Reworking an Antibody Fv Against the GspE N-Terminal Domain

The target is the N-terminal domain of a type II secretion system protein, GspE, from a Planctomycetota bacterium. The binder is an antibody Fv, made of a heavy-chain (VH) and a light-chain (VL) variable domain. Residues are numbered sequentially along each chain shown.

Target sequence: MTTRAPRMKFGQIAIMLGFVDEEQLDEALRVQRETSARGGRHKLLGLVMLELGMIDNAALIEILKRYEELESSVDETL

Starting binder, VH and VL: VH: QVQLVQSGAEVKKPGASVKVSCKASGYTSTDLGVVWVRQAPGQGLEWMGDLSDYGDQIFYSENFKGRVTMTRDTSTSTVYMELSSLRSEDTAVYYCARISPIWPIVDHWGQGTLVTVSS VL: DIQMTQSPSSLSASVGDRVTITCQASQDVVLQLSWYQQKPGKAPKLLIYYASNLEDGVPSRFSGSGSGQDYTLTISSLQPEDFATYYCLQTHNDTMTFGQGTKLEIK

Structure prediction before any mutation:
Amino acid sequence: MTTRAPRMKFGQIAIMLGFVDEEQLDEALRVQRETSARGGRHKLLGLVMLELGMIDNAALIEILKRYEELESSVDETL
Amino acid sequence: QVQLVQSGAEVKKPGASVKVSCKASGYTSTDLGVVWVRQAPGQGLEWMGDLSDYGDQIFYSENFKGRVTMTRDTSTSTVYMELSSLRSEDTAVYYCARISPIWPIVDHWGQGTLVTVSS
Amino acid sequence: DIQMTQSPSSLSASVGDRVTITCQASQDVVLQLSWYQQKPGKAPKLLIYYASNLEDGVPSRFSGSGSGQDYTLTISSLQPEDFATYYCLQTHNDTMTFGQGTKLEIK
Repeated sequence: MTTRAPRMKFGQIAIMLGFVDEEQLDEALRVQRETSARGGRHKLLGLVMLELGMIDNAALIEILKRYEELESSVDETL
Repeated sequence: QVQLVQSGAEVKKPGASVKVSCKASGYTSTDLGVVWVRQAPGQGLEWMGDLSDYGDQIFYSENFKGRVTMTRDTSTSTVYMELSSLRSEDTAVYYCARISPIWPIVDHWGQGTLVTVSS
Repeated sequence: DIQMTQSPSSLSASVGDRVTITCQASQDVVLQLSWYQQKPGKAPKLLIYYASNLEDGVPSRFSGSGSGQDYTLTISSLQPEDFATYYCLQTHNDTMTFGQGTKLEIK
């Protein structure tokens, strides 16, 4: 029996892997929205977290790799 | 197997305009982010601007603002860069390159389009 | 705008040498720096992204390091096919800025 798991968003993966908590995620989302509201370049949430010092380079890459794997596994399941 | 195929070489006179196309294949183009970069003979790479896959945001280099227009045709998976009021200093190879949608990095480049502006 | 100062502008080295190329940004680019290789008559090719991550298919003799304003590309044991021009690119703010390039000549 095939099941469809909901797609995990970048922030959910970051919390799942233990790199950030909910308050840090909320702050990063707020900064991302403020940048876009000013007309600035839309920036990946992980880059916002990196710039705020919430995660380091290794954490960013691990979250991005897991995110990419989940996007690919949806295609493979179908 | 993302491929970016650019339109062919152009010879233009000063004051004219040129429109270079960049067609994506092996990729769903409606979300394609594209950077335009030029390289004058014997010179380095120069960012001209980019058309984002996020809400079609466009950023132009201050050095070209006012002379460069970037557009997208989603029905043909093609983006365009038009440079107006050409000068001899605009003689260069013009590249398009993909901005990766997951890893917002410039990762795949077109073959380049030589534009020659002769007085 | 962020200025990128790349050095040296040209470099001659022998096969087997360790080669180091640097880029200095006018402000912190927070690891948002990539390295490209360009061979004559060809489009640039991505080597390193986010300062230190090797693109798939790039030989492991290439490595990147640095943070803040100072970034380095290293080739640990130069090979004949590494003759090329190398560029850094910052993508931190609303603009993108290439370094001036480093032409690497073998021997």

The site poses a mixed chemical problem. Target helices present greasy side chains (L47, L50, L60, I61, L64) interspersed with acids (E51, E68, E71), while a neighboring loop carries the basic residues R41, H42 and K43. A binder must cover the grease without stranding the charges. In the starting model, VL lies mostly over L47, L50, E51, N57 and I61, the third VH loop reaches L64, Y67 and E68, and both chains contact R41.

All structures and binding effects described here were computed with a model, not measured. Each variant was compared with the running best, the design that later mutations build on.

1. When introduced into this binder, Y50G/T95N in VL was predicted to have almost no effect on binding to the target. Y50, in CDR-L2, had packed on target L47, L60 and I61, and its backbone had hydrogen-bonded to N57; G50 kept only a marginal contact with N57. T95, in CDR-L3, had grazed R41, and N95 made no lasting contact. Glycine has no side chain to cover grease, but VH W103 and P104 moved onto L60 and L47, which may have compensated. The running best stayed as it was.

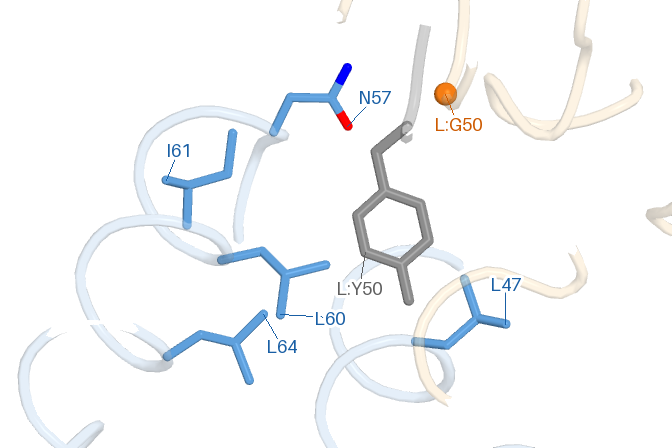
VL Y50G with target residues L47, N57, L60, I61 and L64; the old side chain is gray, the new one orange and the target blue. Each close-up shows one of several predicted models, with close polar atoms joined by dashes; the description keeps to bonds found in a majority of the models.

2. Relative to the running best, V30Y/Y49R in VL was predicted to disfavor complex formation with the target. Y30, in CDR-L1, still packed on target L50 and E51, as V30 had. At framework position 49, a tyrosine that had only brushed I61 became an arginine in a salt bridge with E68. Meanwhile, Q32 lost its hydrogen bond to E51, Y50 lost its backbone hydrogen bond to N57, and L31 came away from L50. The new charge pair probably did not repay those losses. The variant was set aside.

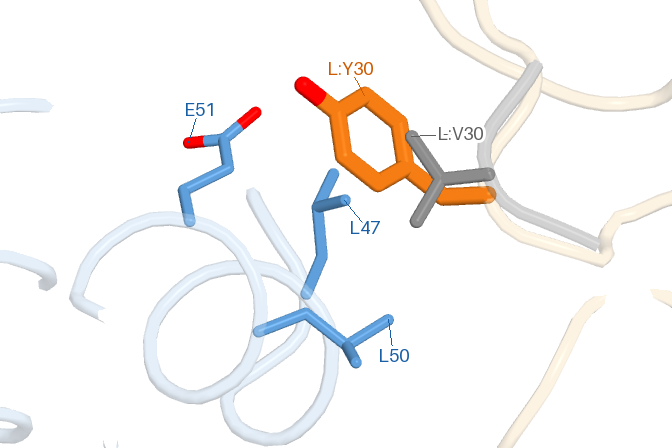
VL V30Y with target residues L47, L50 and E51, the old binder laid onto the new pose.

3. Benchmarked against the running best, the VL H92S variant was predicted to rank about equally for binding. H92, in CDR-L3, had packed on target E51 and hydrogen-bonded to it, while its backbone hydrogen-bonded to K43. S92 kept only the backbone bond, which does not depend on a particular side chain; that may be why so little changed. VH F59 also gained packing on G40. The running best was retained.

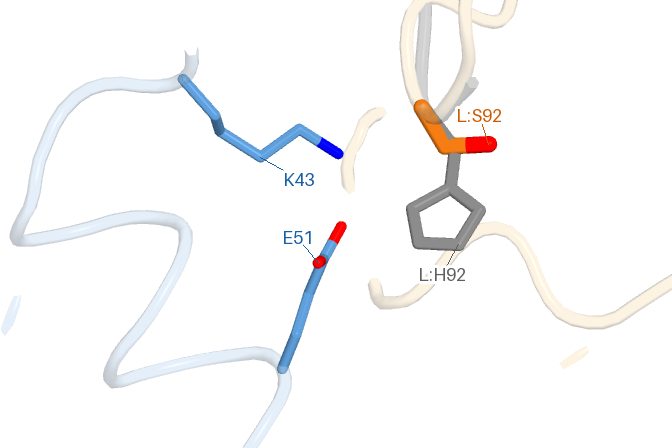
VL H92S with target residues K43 and E51.

4. When introduced into this binder, V30L in VL was predicted to impair binding to the target severely. V30 had packed on target L50 and E51, but the model could not place L30 reliably, so there are no new contacts to compare. Both side chains are greasy, so polarity is not the explanation; leucine's different size and branching may fit poorly here. The mutation was not carried forward.

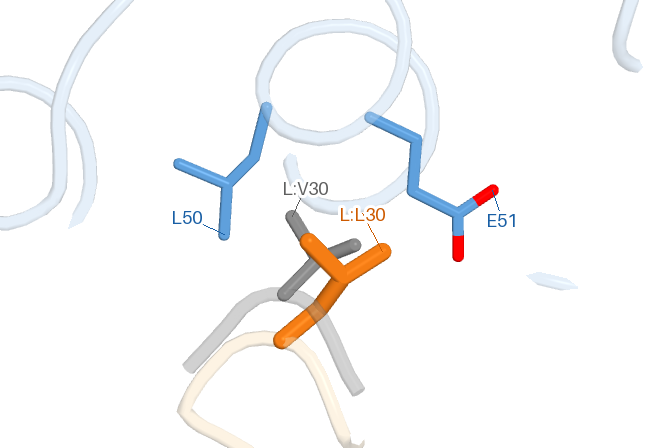
VL V30L with target residues L50 and E51.

5. Relative to the running best, Y49I/N53V in VL was predicted to leave complex formation with the target essentially unaffected. I49 touched target I61 as lightly as Y49 had. V53, in CDR-L2, packed on I61 just as N53 had, and VH P104 gained a contact with L47. Valine is greasy and so is I61, which plausibly explains why the asparagine could be replaced. The running best did not change.

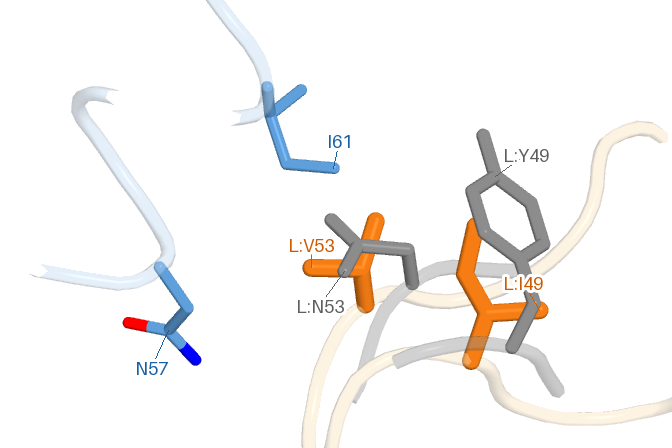
VL N53V and Y49I with target residues N57 and I61.

6. Benchmarked against the running best, the VL Q32T variant was predicted to rank far lower for binding. Q32, in CDR-L1, had packed on target L47 and hydrogen-bonded to E51. The model gave no trustworthy placement for T32. Threonine is polar but shorter and has no amide, so it may not serve both neighbors as glutamine did. Q32 stayed in the running best.

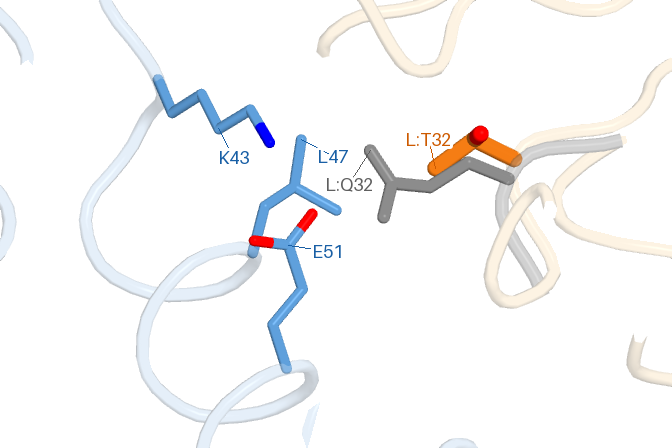
VL Q32T with target residues K43, L47 and E51.

7. When introduced into this binder, W103Y in VH was predicted to improve binding to the target. W103, in CDR-H3, had packed on target I61, L64, K65 and E68 and hydrogen-bonded to E68. Y103 gave up I61 and K65 but kept L64 and both contacts with E68. Tyrosine is smaller yet still aromatic and polar, which may suit this mix of grease and acid. This variant became the running best.

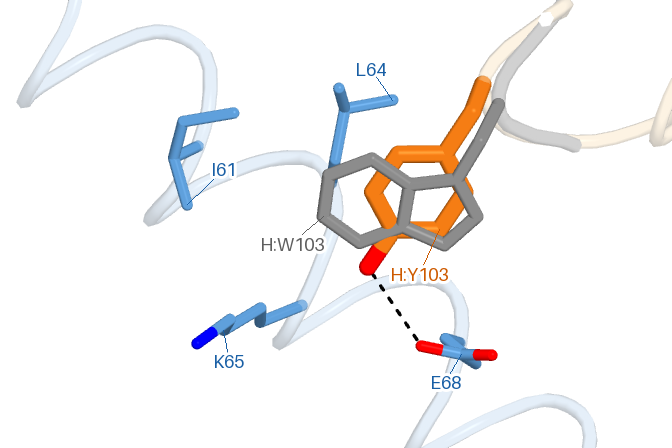
VH W103Y with target residues I61, L64, K65 and E68.

8. Relative to the running best, N53K/N93L in VL was predicted to disfavor complex formation with the target strongly. N53 had packed on target I61, and N93, in CDR-L3, had used its backbone to hydrogen-bond to R41. Neither replacement was placed with confidence. A charged lysine beside greasy I61 is a plausible liability, but the two mutations were not separated. Both were dropped.

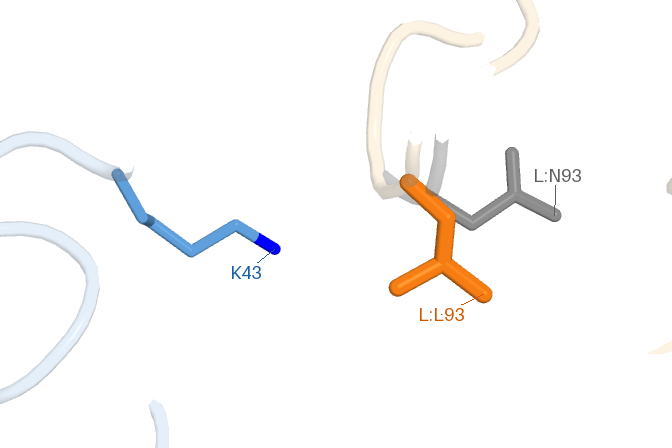
VL N93L with target residue K43, the variant laid onto the earlier design's pose.

9. Benchmarked against the running best, the VL Y50V/D94F variant was predicted to rank far lower for binding. Y50 now packed on target L47, L60, I61 and L64, with its backbone hydrogen-bonded to N57. D94, in CDR-L3, packed on G40 and hydrogen-bonded to R41 through both its backbone and its side chain. The model lost a dependable pose for V50 and F94. Phenylalanine cannot supply the negative charge that aspartate offers near R41, a likely cost, though V50 may have contributed. The running best was kept.

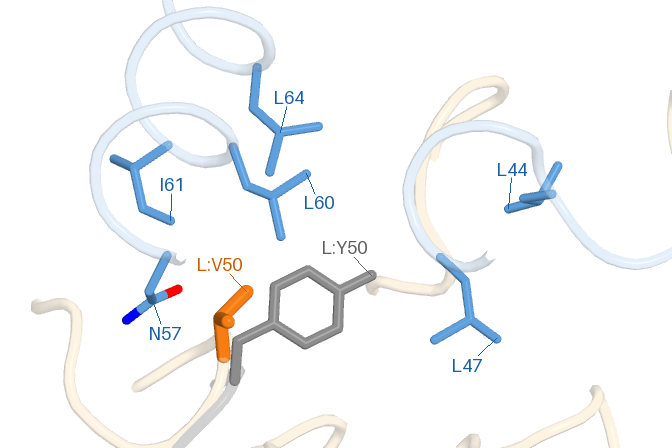
VL Y50V with target residues L44, L47, N57, L60, I61 and L64.

10. When introduced into this binder, VH Y54L with VL Q32Y was predicted to impair binding to the target severely. Y54, in CDR-H2, had packed on target H42; Q32 had packed on L47 and hydrogen-bonded to K43 and E51. Neither new side chain had a reliable position. Tyrosine is bulkier than glutamine and lacks its amide, a possible problem at position 32, but the share due to Y54L is unknown. Neither mutation was adopted.

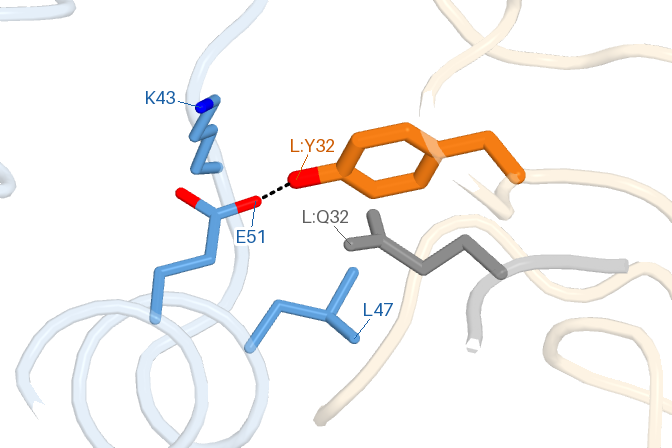
VL Q32Y with target residues K43, L47 and E51.

11. Relative to the running best, Q32H/Y50E in VL was predicted to disfavor complex formation with the target strongly. The mutations replaced the glutamine that served target K43, E51 and L47 and the tyrosine that covered L47, L60, I61 and L64. Again, the model settled on no credible pose for either replacement. A negatively charged glutamate is a poor match for that greasy patch, which may explain part of the loss. The running best remained in place.

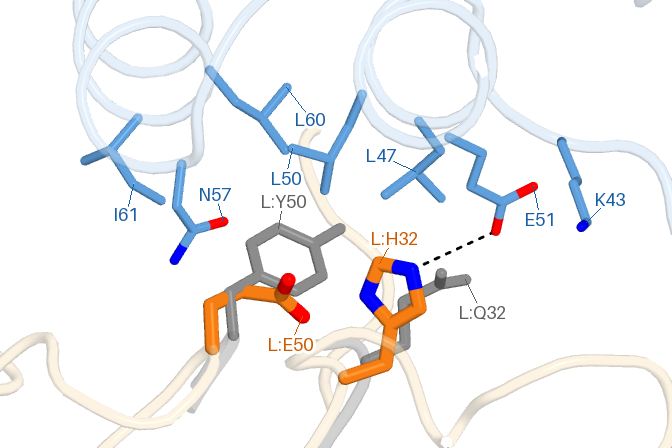
VL Y50E and Q32H with target residues K43, L47, L50, E51, N57, L60 and I61.

12. Benchmarked against the running best, the VH F59L/Y103H variant was predicted to rank far lower for binding. L59, in CDR-H2, still packed on target R41, as F59 had. H103 kept its packing on L64 and its hydrogen bond to E68 but no longer packed on E68, while P104 gained L47. These modest changes do not account for so large a drop, and the pair cannot be divided here. F59 and Y103 were retained.

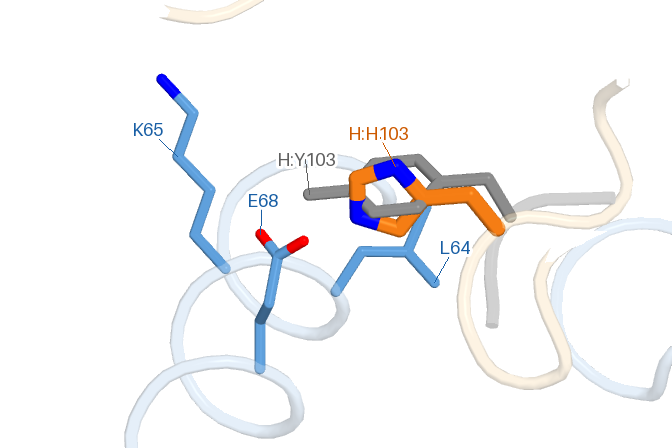
VH Y103H with target residues L64, K65 and E68.

13. When introduced into this binder, L31F/M96Y in VL was predicted to improve binding to the target. F31, in CDR-L1, packed on target L50 and N57, just as L31 had. Y96, in CDR-L3, packed on R41, which M96 had scarcely reached. An aromatic ring can sit favorably against a positively charged arginine, so Y96 may have helped, but the mutations were tested only together. Both entered the running best.

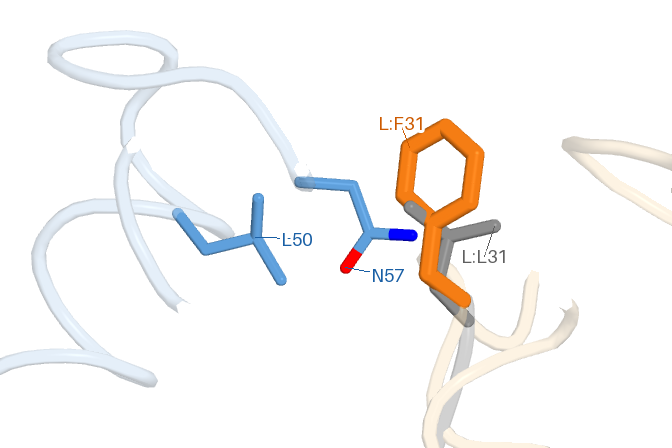
VL L31F with target residues L50 and N57.

14. Relative to the running best, VH D53P with VL V30I was predicted to leave complex formation with the target nearly unaffected. D53, in CDR-H2, had only skimmed target R4, and P53 made no stable contact. I30 kept V30's packing on L50 and E51, consistent with its similar greasy, branched side chain. Elsewhere, VH Y54 gained L44, while VH I102 lost E68 and VL D94 lost G40. The running best was unchanged.

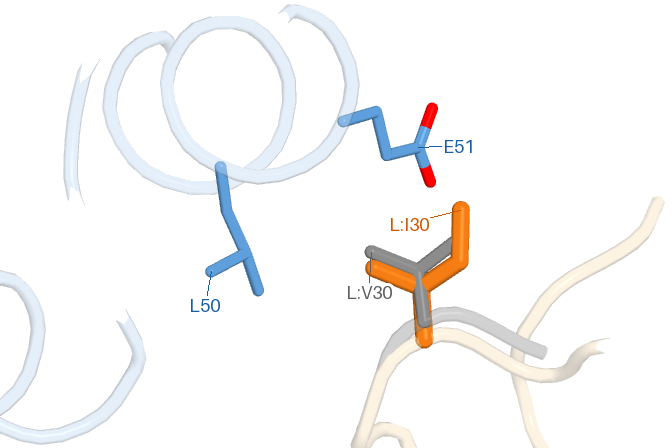
VL V30I with target residues L50 and E51.

15. Benchmarked against the running best, the VH F59L variant was predicted to rank far lower for binding. F59 had packed on target R41, and this time the model could not place L59 with any assurance. Leucine is greasy but not aromatic, so losing the ring beside a positive charge is a reasonable inference for the drop. F59 remained.

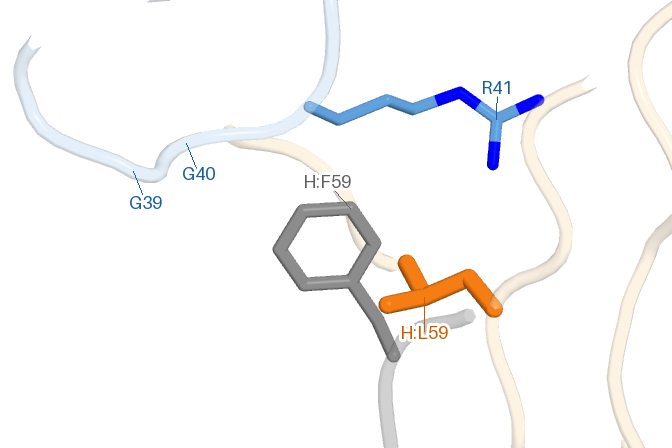
VH F59L with target residues G39, G40 and R41.

16. When introduced into this binder, Y54L/I102Q in VH was predicted to impair binding to the target. L54 packed on target L44 instead of H42. Q102, in CDR-H3, packed on L64 and Y67, whereas I102 had packed on Y67 and E68. Y103 lost its packing and hydrogen bond at E68, turning to F10, L44 and the backbone of G46, and P104 left L44. Losing the polar partner for acidic E68 may have mattered, but neither mutation can be blamed alone. The running best was kept.

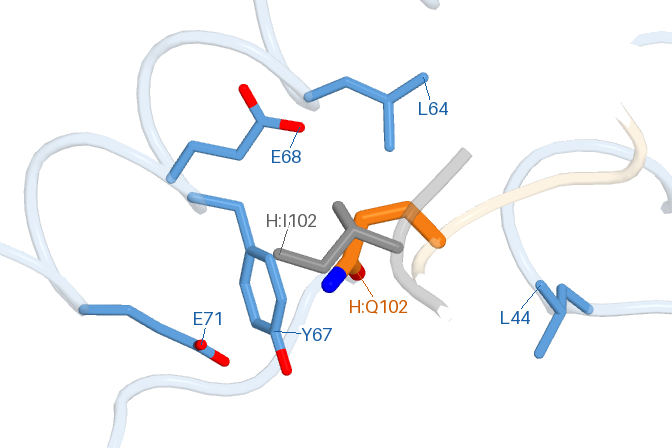
VH I102Q with target residues L44, L64, Y67, E68 and E71.

17. Relative to the running best, VH P104H with VL N93S was predicted to favor complex formation with the target. H104, in CDR-H3, packed on target L44, as P104 had, and S93 stayed as marginal to R41 as N93. The contacts therefore do not explain the gain, nor show which mutation produced it. Both were carried forward.

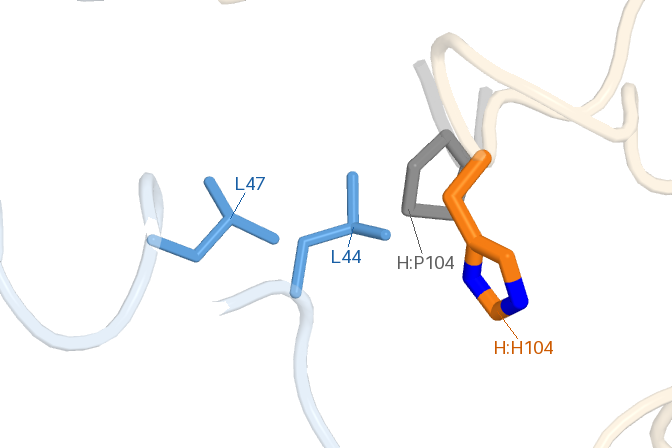
VH P104H with target residues L44 and L47.

This variant was the best overall, and it was predicted to bind far better than the starting design. It combines VH W103Y and P104H with VL L31F, N93S and M96Y.

Final binder, VH and VL: VH: QVQLVQSGAEVKKPGASVKVSCKASGYTSTDLGVVWVRQAPGQGLEWMGDLSDYGDQIFYSENFKGRVTMTRDTSTSTVYMELSSLRSEDTAVYYCARISPIYHIVDHWGQGTLVTVSS VL: DIQMTQSPSSLSASVGDRVTITCQASQDVVFQLSWYQQKPGKAPKLLIYYASNLEDGVPSRFSGSGSGQDYTLTISSLQPEDFATYYCLQTHSDTYTFGQGTKLEIK

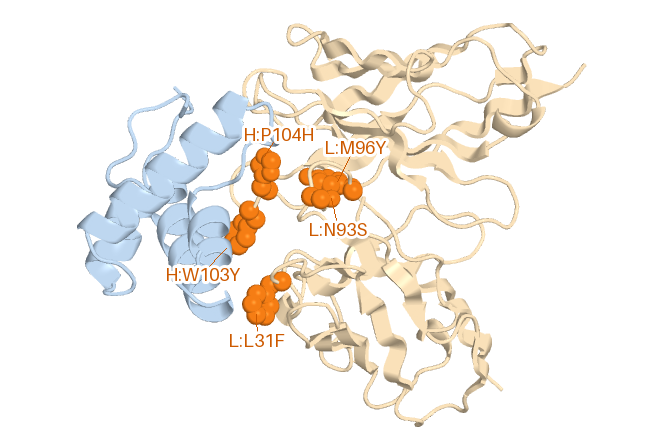
The whole final complex, with the target pale blue, the binder pale orange and the side chains that differ from the start shown as orange spheres.

What this target wants from a binder, as far as the predictions show, is grease over its helices and well-matched polar groups at their edges. In VL, they favor glutamine at 32, beside L47, K43 and E51: threonine alone fared far worse, and tyrosine and histidine also failed, though in company. At 30, valine is favored over leucine; isoleucine looked tolerable alongside D53P. Position 50 is less settled: tyrosine covers the greasy patch, yet glycine was tolerated in the starting background, while valine and glutamate failed only in pairs. Position 53 accepted valine with Y49I, and H92 could become serine at little cost.

In VH, the predictions favor an aromatic phenylalanine at 59 against R41, and tyrosine over tryptophan at 103, near L64 and E68. D50 forms a salt bridge with R41, but it was never varied. Acidic D94 and aromatic Y96 in VL also seem suited to R41, though neither was tested alone. What to avoid, on this evidence, is leucine at VL 30 or VH 59 and the loss of Q32; charged residues against the greasy patch also look risky, with less certainty.